Researcher: The target is a bacterial protein containing the DNA-binding domain of a methylated-DNA-[protein]-cysteine S-methyltransferase, and the binder is a nanobody.

The target sequence is: MQGKVQQTEFYRKIVAVVCSIPPGRVASYGQVAALAGFPGYARHVSRVLRAVPDGDEVPWHRVLSAEGRVRIPHAAGAQVQRQLLLQEGVAVDGRRVDLKRFGWDPFAGK

The starting design is: DVQLQASGGGSVQAGGSLRLSCVASQNISYLVVLGWYRQVPGSQRERVALIVGASIKYAGSVEGRFTISRDNAKNSIYLQMNNLKPEDSAVYYCRAGSRRDYWGQGTQVTVSS

This is the structural model for those sequences.
């Protein structure tokens, strides 16, 4: 195990939040960072999600930009992300998802 | 599966305090959602306090009087209840989870005038 707190604690907290996004819902990078306890660290969330091994069951596809745009920086990745979202019933218009309609509110319900 | 054991309920006079505890059977460090709910017979269970990651939200009726907290080392969730009122009387249930929810068995709180 590397001795860096960032690699063990930060990574785990980001992944835990992302794994909590239910199917059919999406969250922004900034929302994930804030819920993980690192507000303002949206770019770090993006880097973590790019580094997730393909074999892991982390639903990176449920994380979008604040504008609702599919922004994984690989062309095959953007197509895969769109496909996974459509399979979960999330409407994707080009590269855009309506966050008012599909955004995750973890405090929803009573 | 995570099993939750709630305790700390009891009878108290209005204005008093109680501290509820909820001990989990597994490590709660990776559980994103932790909460306390309450239920009066004949009514639906209502949210009292909820932690989601680093964010906390309270029901308006308890804000300023109740404090939810966690102790990851003890696998425990707490609800400190101050300035208790008769309308706080209910069975209190702890909740923990991420995609799946786990619930404690409940602990009775009774506040007399």
């Amino acid at each position: 195990m590397q001795g860096k707190v960032q690699q063990t604690e930060f990574y785990r907290k980001i992944v835990a939040v992302v794994c909590s996004i239910p199917p059919g819902r999406v969250a922004s990078y900034g929302q994930v960072a804030a819920l993980a306890g690192f507000p303002g660290y949206a770019r770090h969330v993006s880097r973590v999600l790019r580094a997730v091994p393909d074999g892991d069951e982390v639903p990176w596809h449920r994380v979008l930009s604040a504008e609702g745009r599919v922004r994984i920086p690989h062309a095959a990745g953007a197509q895969v992300q769109r496909q996974l979202l459509l399979q979960e019933g999330v409407a994707v218009d080009g590269r855009r998802v309506d966050l008012k309609r599909f955004g995750w509110d973890p405090f929803a319900g009573k | 599966d995570v099993q939750l054991q709630a305790s700390g309920g009891g009878s108290v006079q209005a204005g008093g305090s109680l501290r509820l505890s909820c001990v989990a059977s597994q490590n709660i460090s990776y559980l994103v959602v932790l909460g306390w709910y309450r239920q009066v017979p004949g009514s639906q269970r209502e949210r009292v306090a909820l932690i989601v990651g680093a964010s906390i939200k309270y029901a308006g009726s308890v804000e300023g009087r109740f404090t939810i907290s966690r102790d990851n080392a003890k696998n425990s969730i707490y609800l400190q209840m101050n300035n208790l009122k008769p309308e706080d009387s209910a069975v209190y249930y702890c909740r923990a989870g991420s995609r799946r929810d786990y619930w404690g068995q409940g602990t009775q709180v009774t506040v007399s005038s």

How does it sit?

Modeller: All structures and binding outcomes here are predictions, with no experiment behind them. Numbering runs sequentially along each chain, not by an antibody scheme.

In the binder's CDR1, Y30 packs against and hydrogen-bonds to target R12, while V32 rests on helical target residues A16 and S20. In CDR2, V52 touches target L35, P106 and F107, and A54 makes a backbone-to-backbone hydrogen bond with L35. Binder L50, S55, K57 and framework R47 also gather around F107, in the target's C-terminal loop, and R47 hydrogen-bonds to the backbone of F107 and G109.

Researcher: Call the best design so far the parent, and compare each variant with it. What do the binder replacements L50V and G53R do together in CDR2?

Modeller: They are predicted to weaken binding, so the starting design remains the parent. L50 lies against target F107 and G53 grazes L35, but the variant has no reliable pose. Valine shortens a hydrophobic side chain and arginine adds bulk and charge; either could be responsible.

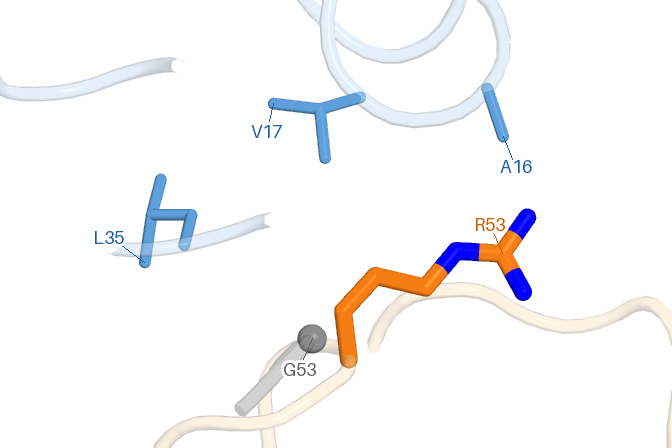
G53R near target A16, V17 and L35, with the old side chain gray, the new one orange and target residues blue. Dashes in these pictures mark polar contacts in a single prediction; the text follows the consensus of the predictions, so the two can differ.

Researcher: And V52K, in the same loop?

Modeller: Predicted binding weakens sharply. Valine sits among target L35, P106 and F107, and with lysine the nanobody finds no convincing placement. A long, charged side chain probably suits this nonpolar patch poorly.

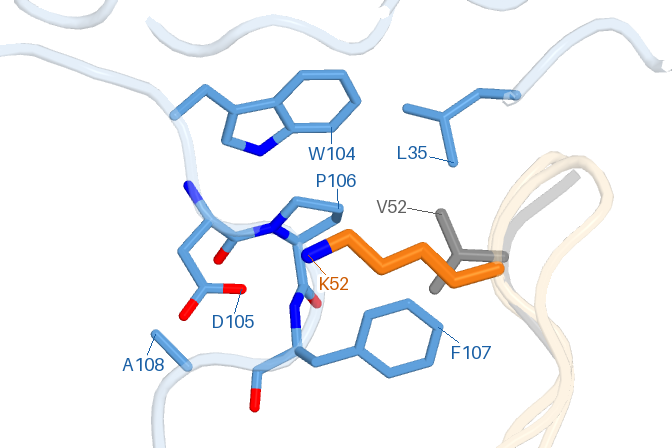
V52K laid onto the parent's pose, near target L35, W104, P106 and F107.

Researcher: What about R99T in CDR3?

Modeller: Binding is predicted to stay about the same, and the parent stands. Arginine and threonine both just brush target C19, although binder S98 gains packing against S20. The positive charge appears to contribute little.

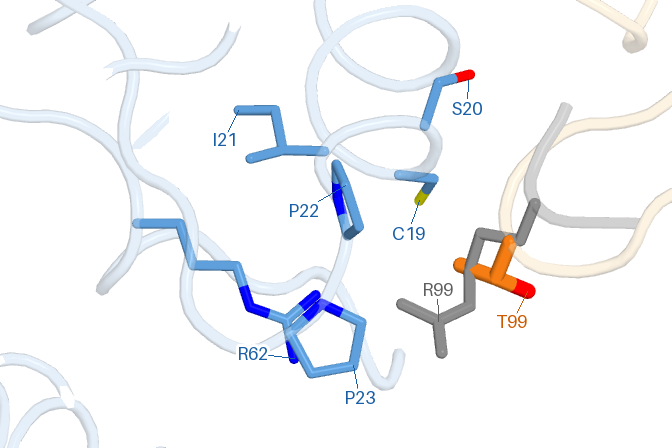
R99T beside target C19, S20, P22 and P23.

Researcher: Suppose R99T comes with S55A in CDR2.

Modeller: The pair is predicted to strengthen binding, and this variant becomes the parent. T99 skims target C19 and S20, while A55 packs against F107 as serine does. Since R99T alone is neutral, S55A probably matters, by itself or in combination. A methyl group may suit the aromatic ring better than a hydroxyl.

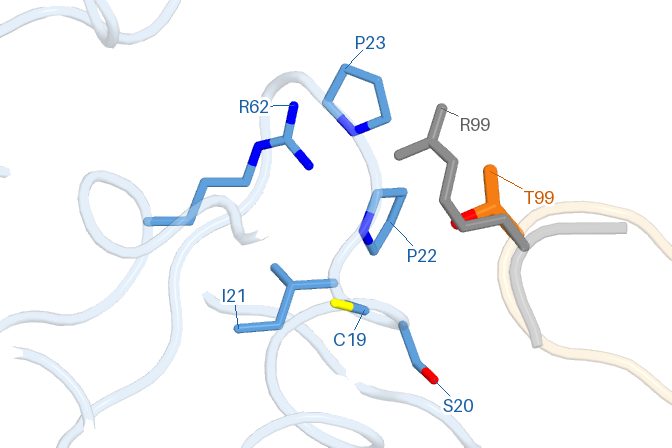
R99T, in the variant with S55A, beside target C19, S20, P22 and P23.

Researcher: How does V32A fare in CDR1?

Modeller: It is expected to strengthen binding, so it joins the parent. Valine touches target A16, V17 and S20, whereas alanine keeps only A16 and V17. Elsewhere, the backbone of binder S29 gains a hydrogen bond to R12, R47 gains a backbone-to-backbone bond with K110, and V52 regains packing against L35. The smaller side chain may let the whole nanobody settle more comfortably against the helix.

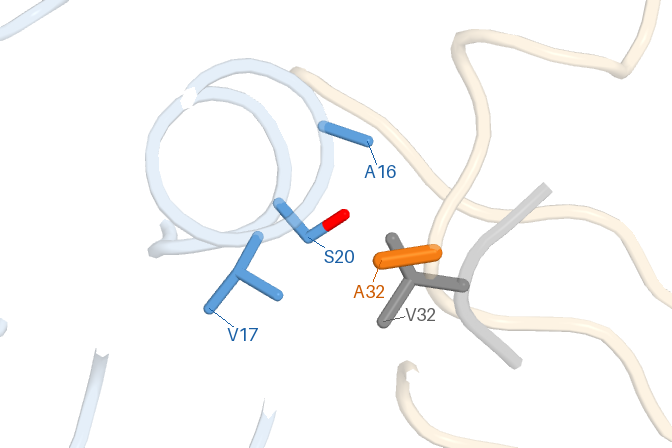
V32A facing target A16, V17 and S20.

Researcher: What happens with V52L?

Modeller: The prediction is much weaker binding. Leucine touches the same target residues as the parent's valine, L35, W104, P106 and F107, but the bond from binder S29 to R12 disappears. Its extra length may shift the nanobody enough to disturb CDR1.

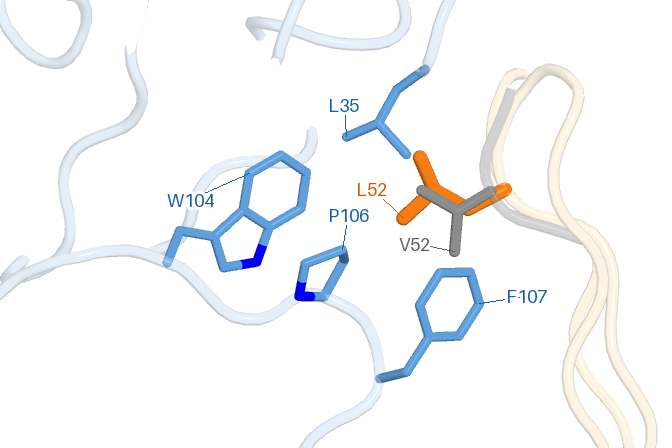
V52L among target L35, W104, P106 and F107.

Researcher: And S98E in CDR3?

Modeller: It makes little difference to predicted binding and is not kept. Serine and glutamate both make only glancing contact with target C19 and S20, and binder T99 picks up packing against P23. The new charge has no evident partner.

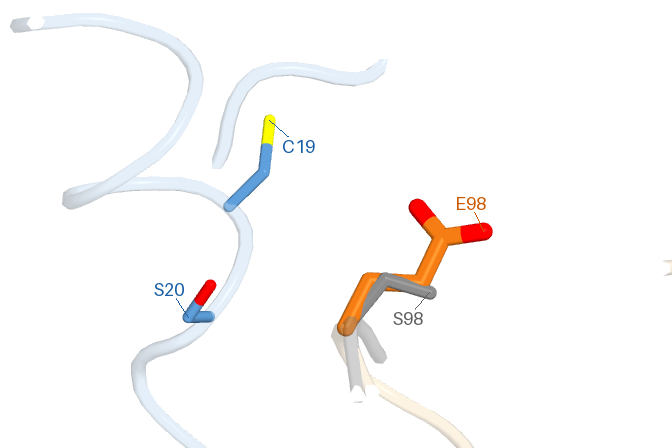
S98E near target C19 and S20.

Researcher: What does A32H do?

Modeller: It is predicted to weaken binding greatly. Alanine fits against target A16 and V17, whereas histidine leaves no dependable pose. Given that alanine also outperforms valine, the likely problem is too little room for a ring.

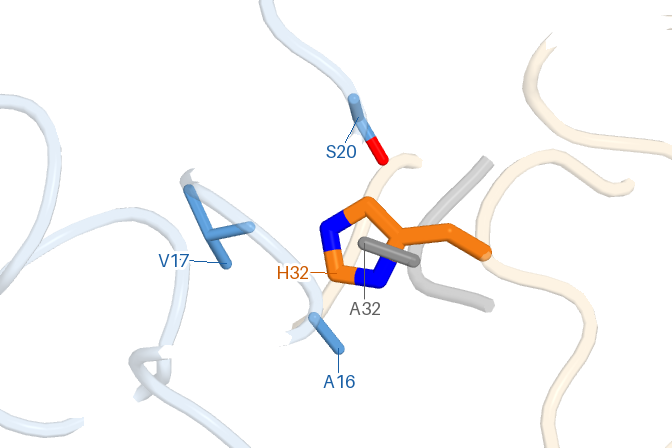
A32H facing target A16, V17 and S20.

Researcher: How about V52I?

Modeller: Modelled binding weakens substantially. Isoleucine retains target W104, P106 and F107 but loses L35. It is hydrophobic and branched near the backbone like valine, so even one added carbon seems to upset the fit. Lysine and leucine are larger than valine too.

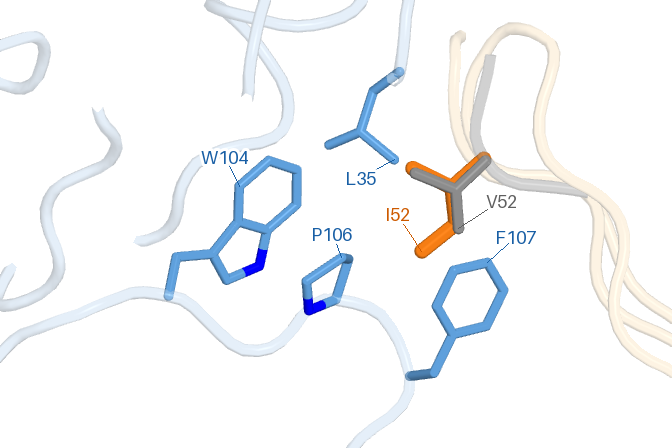
V52I with target L35, W104, P106 and F107.

Researcher: What comes of Y30M in CDR1?

Modeller: Predicted binding is essentially unchanged, so tyrosine stays. Methionine preserves the packing against target R12 and also reaches V15. The aromatic ring appears dispensable, and the added contact brings no clear benefit.

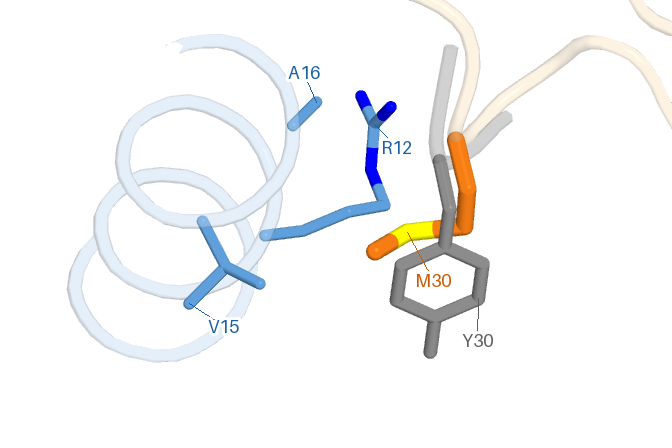
Y30M near target R12, V15 and A16.

Researcher: And D101P in CDR3?

Modeller: This replacement is predicted to strengthen binding and is carried into the parent. Neither aspartate nor proline keeps steady contact with the target, but binder S98 now packs against S20 and hydrogen-bonds to its backbone. Proline restricts backbone motion, so it may hold CDR3 in a useful shape. Removing the negative charge could also contribute.

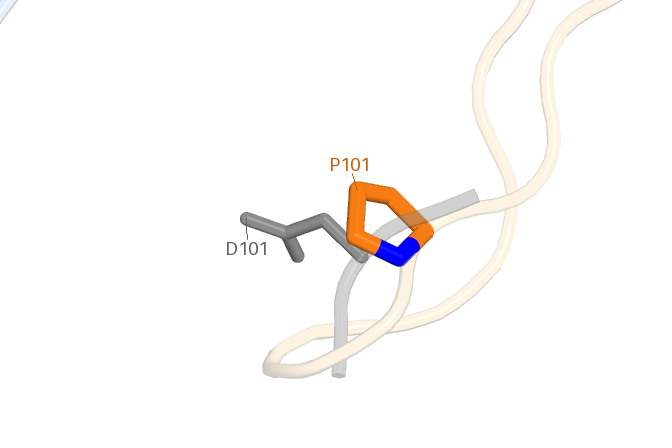
D101P, with no target residue close enough to be drawn.

Researcher: What about S29L in CDR1?

Modeller: No real change in binding is predicted, and serine stays. Both residues pack against target R12 and hydrogen-bond to it through their backbone, which probably explains why the side chain can vary. Binder T99 also gains packing against P22.

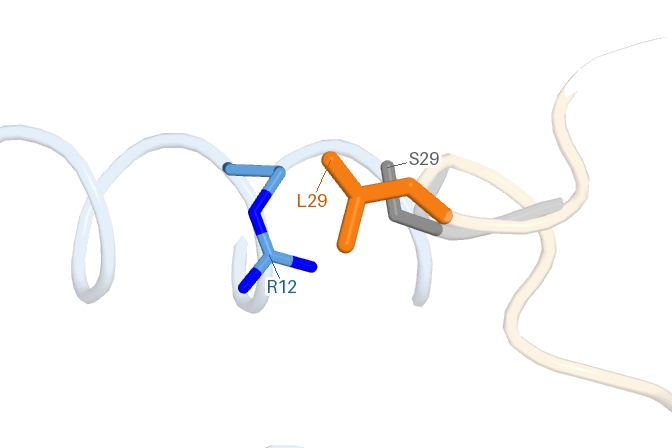
S29L beside target R12.

Researcher: How does S98Y compare?

Modeller: Expected binding stays level, so the parent holds. Tyrosine gives up serine's hydrogen bond and packing with target S20 and lies against P22, W104 and P106 instead, while binder T99 also meets P22. The new packing may roughly repay what is lost.

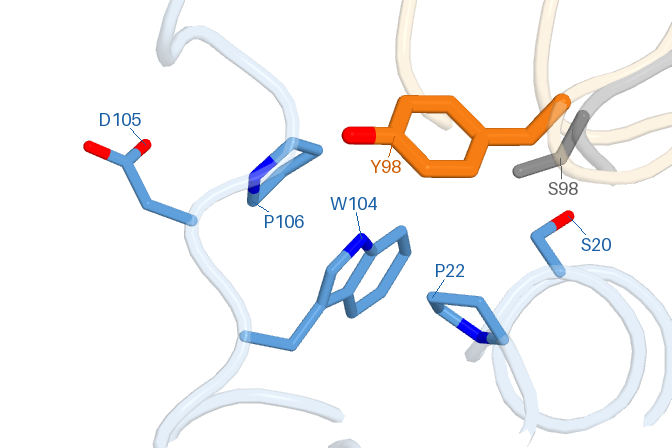
S98Y near target S20, P22, W104 and P106.

Researcher: And K57H in CDR2?

Modeller: Histidine is predicted to weaken binding. Both residues pack against target F107, so the contacts do not explain the drop. Lysine's flexible chain or positive charge may suit the aromatic ring better.

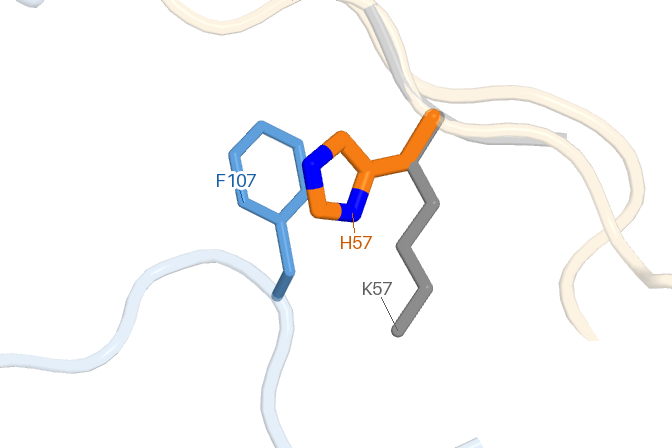
K57H beside target F107.

Researcher: What if G53W and K57L are combined?

Modeller: Together they are predicted to weaken binding severely. In the parent, G53 grazes target L35 and K57 lies against F107, but the variant has no trustworthy pose. Tryptophan may be too bulky, or losing lysine may hurt; this pair cannot separate the two.

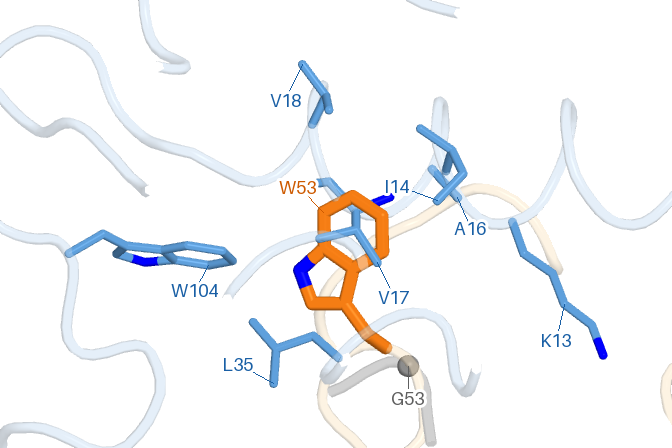
G53W laid onto the parent's pose, near target A16, V17, L35 and W104.

Researcher: What does G53K do alone?

Modeller: Binding is expected to weaken markedly. Glycine's light touch on target L35 gives way to no credible placement at all. This isolates position 53 and fits the variants carrying arginine or tryptophan there. Space may be too tight for a large side chain, or the loop may need a backbone shape that glycine adopts easily.

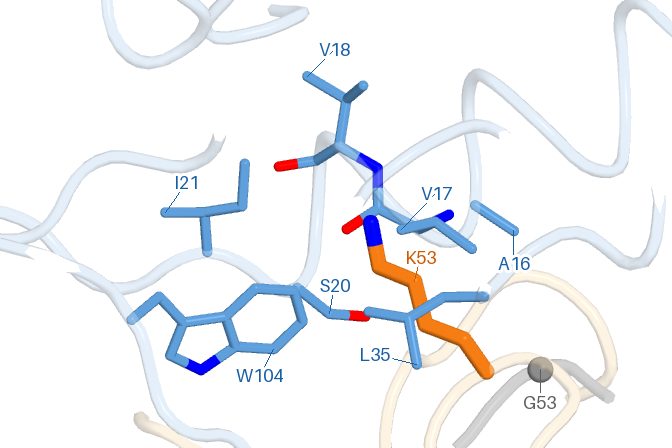
G53K laid onto the parent's pose, near target A16, V17, S20 and L35.

Researcher: How about A32V with A54L?

Modeller: A large weakening of binding is predicted. V32 touches target A16 and V17 as alanine does, but L54 trades the backbone bond with L35 for packing against G37. The bonds from binder S29 to R12 and from R47 to K110 also vanish, though T99 gains contact with P22. Those two bonds arrive with V32A, so reversing it plausibly accounts for part of the loss. Leucine's own share remains uncertain.

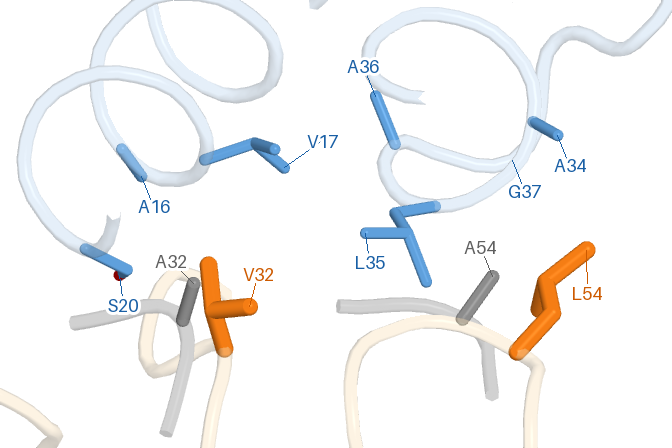
A32V and A54L near target A16, V17, L35 and G37.

Researcher: What happens with Y30P?

Modeller: Predicted binding hardly moves, and the replacement is not kept. Proline loses tyrosine's packing against target R12 and only brushes A16. As with methionine, this suggests the interface depends little on this side chain.

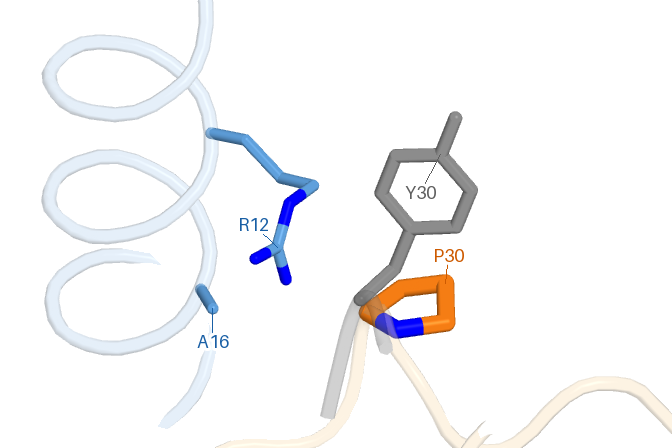
Y30P near target R12 and A16.

Researcher: And L31I in CDR1?

Modeller: Binding is predicted to remain much as it is, leaving the parent in place. Leucine and isoleucine each make marginal contact with target A16, and binder Y30 gains packing against V15. A conservative swap with so little contact probably has little to disturb.

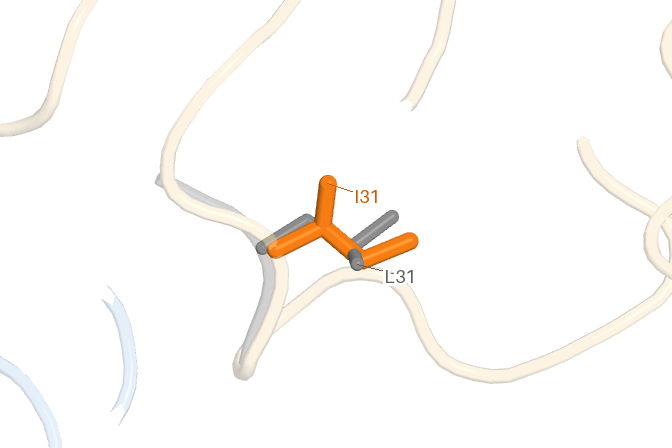
L31I, with no target residue close enough to be drawn.

Researcher: Which design is best overall?

Modeller: The one carrying V32A, S55A, R99T and D101P. It is predicted to bind far more strongly than the starting design, with a confidently modelled interface.

Its sequence is: DVQLQASGGGSVQAGGSLRLSCVASQNISYLAVLGWYRQVPGSQRERVALIVGAAIKYAGSVEGRFTISRDNAKNSIYLQMNNLKPEDSAVYYCRAGSTRPYWGQGTQVTVSS

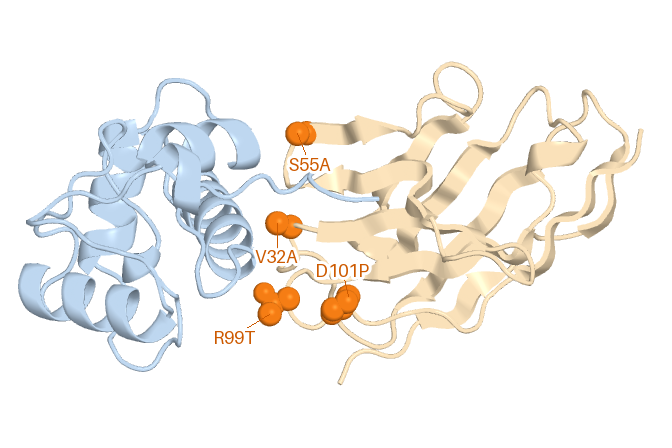
The whole final complex, with the target pale blue, the binder pale orange and side chains that differ from the start as orange spheres.

Researcher: What does this target want from a binder?

Modeller: The predictions favor a close fit around target F107 and the neighboring nonpolar surface. Binder R47, L50, V52, A55 and K57 all meet F107. Position 52, which also touches L35, W104 and P106, does best with valine. Lysine is preferred to histidine at 57, and alanine appears to suit 55, though it only occurs alongside T99.

They also favor small residues beside the target's helices: alanine at 32 against A16 and V17, and glycine at 53 near L35. Hydrogen bonds involving backbone atoms surround this core, from binder S29 to target R12, A54 to L35, S98 to S20, and R47 to the stretch from F107 to K110. Proline at 101 seems to support the S98 bond indirectly.

Binder positions 29, 30, 31, 98 and 99 tolerate the replacements tried, but extra contacts there bring no clear predicted gain. The main thing to avoid is added bulk at 32, 52 and 53, where even a chemically similar residue can be a poor fit.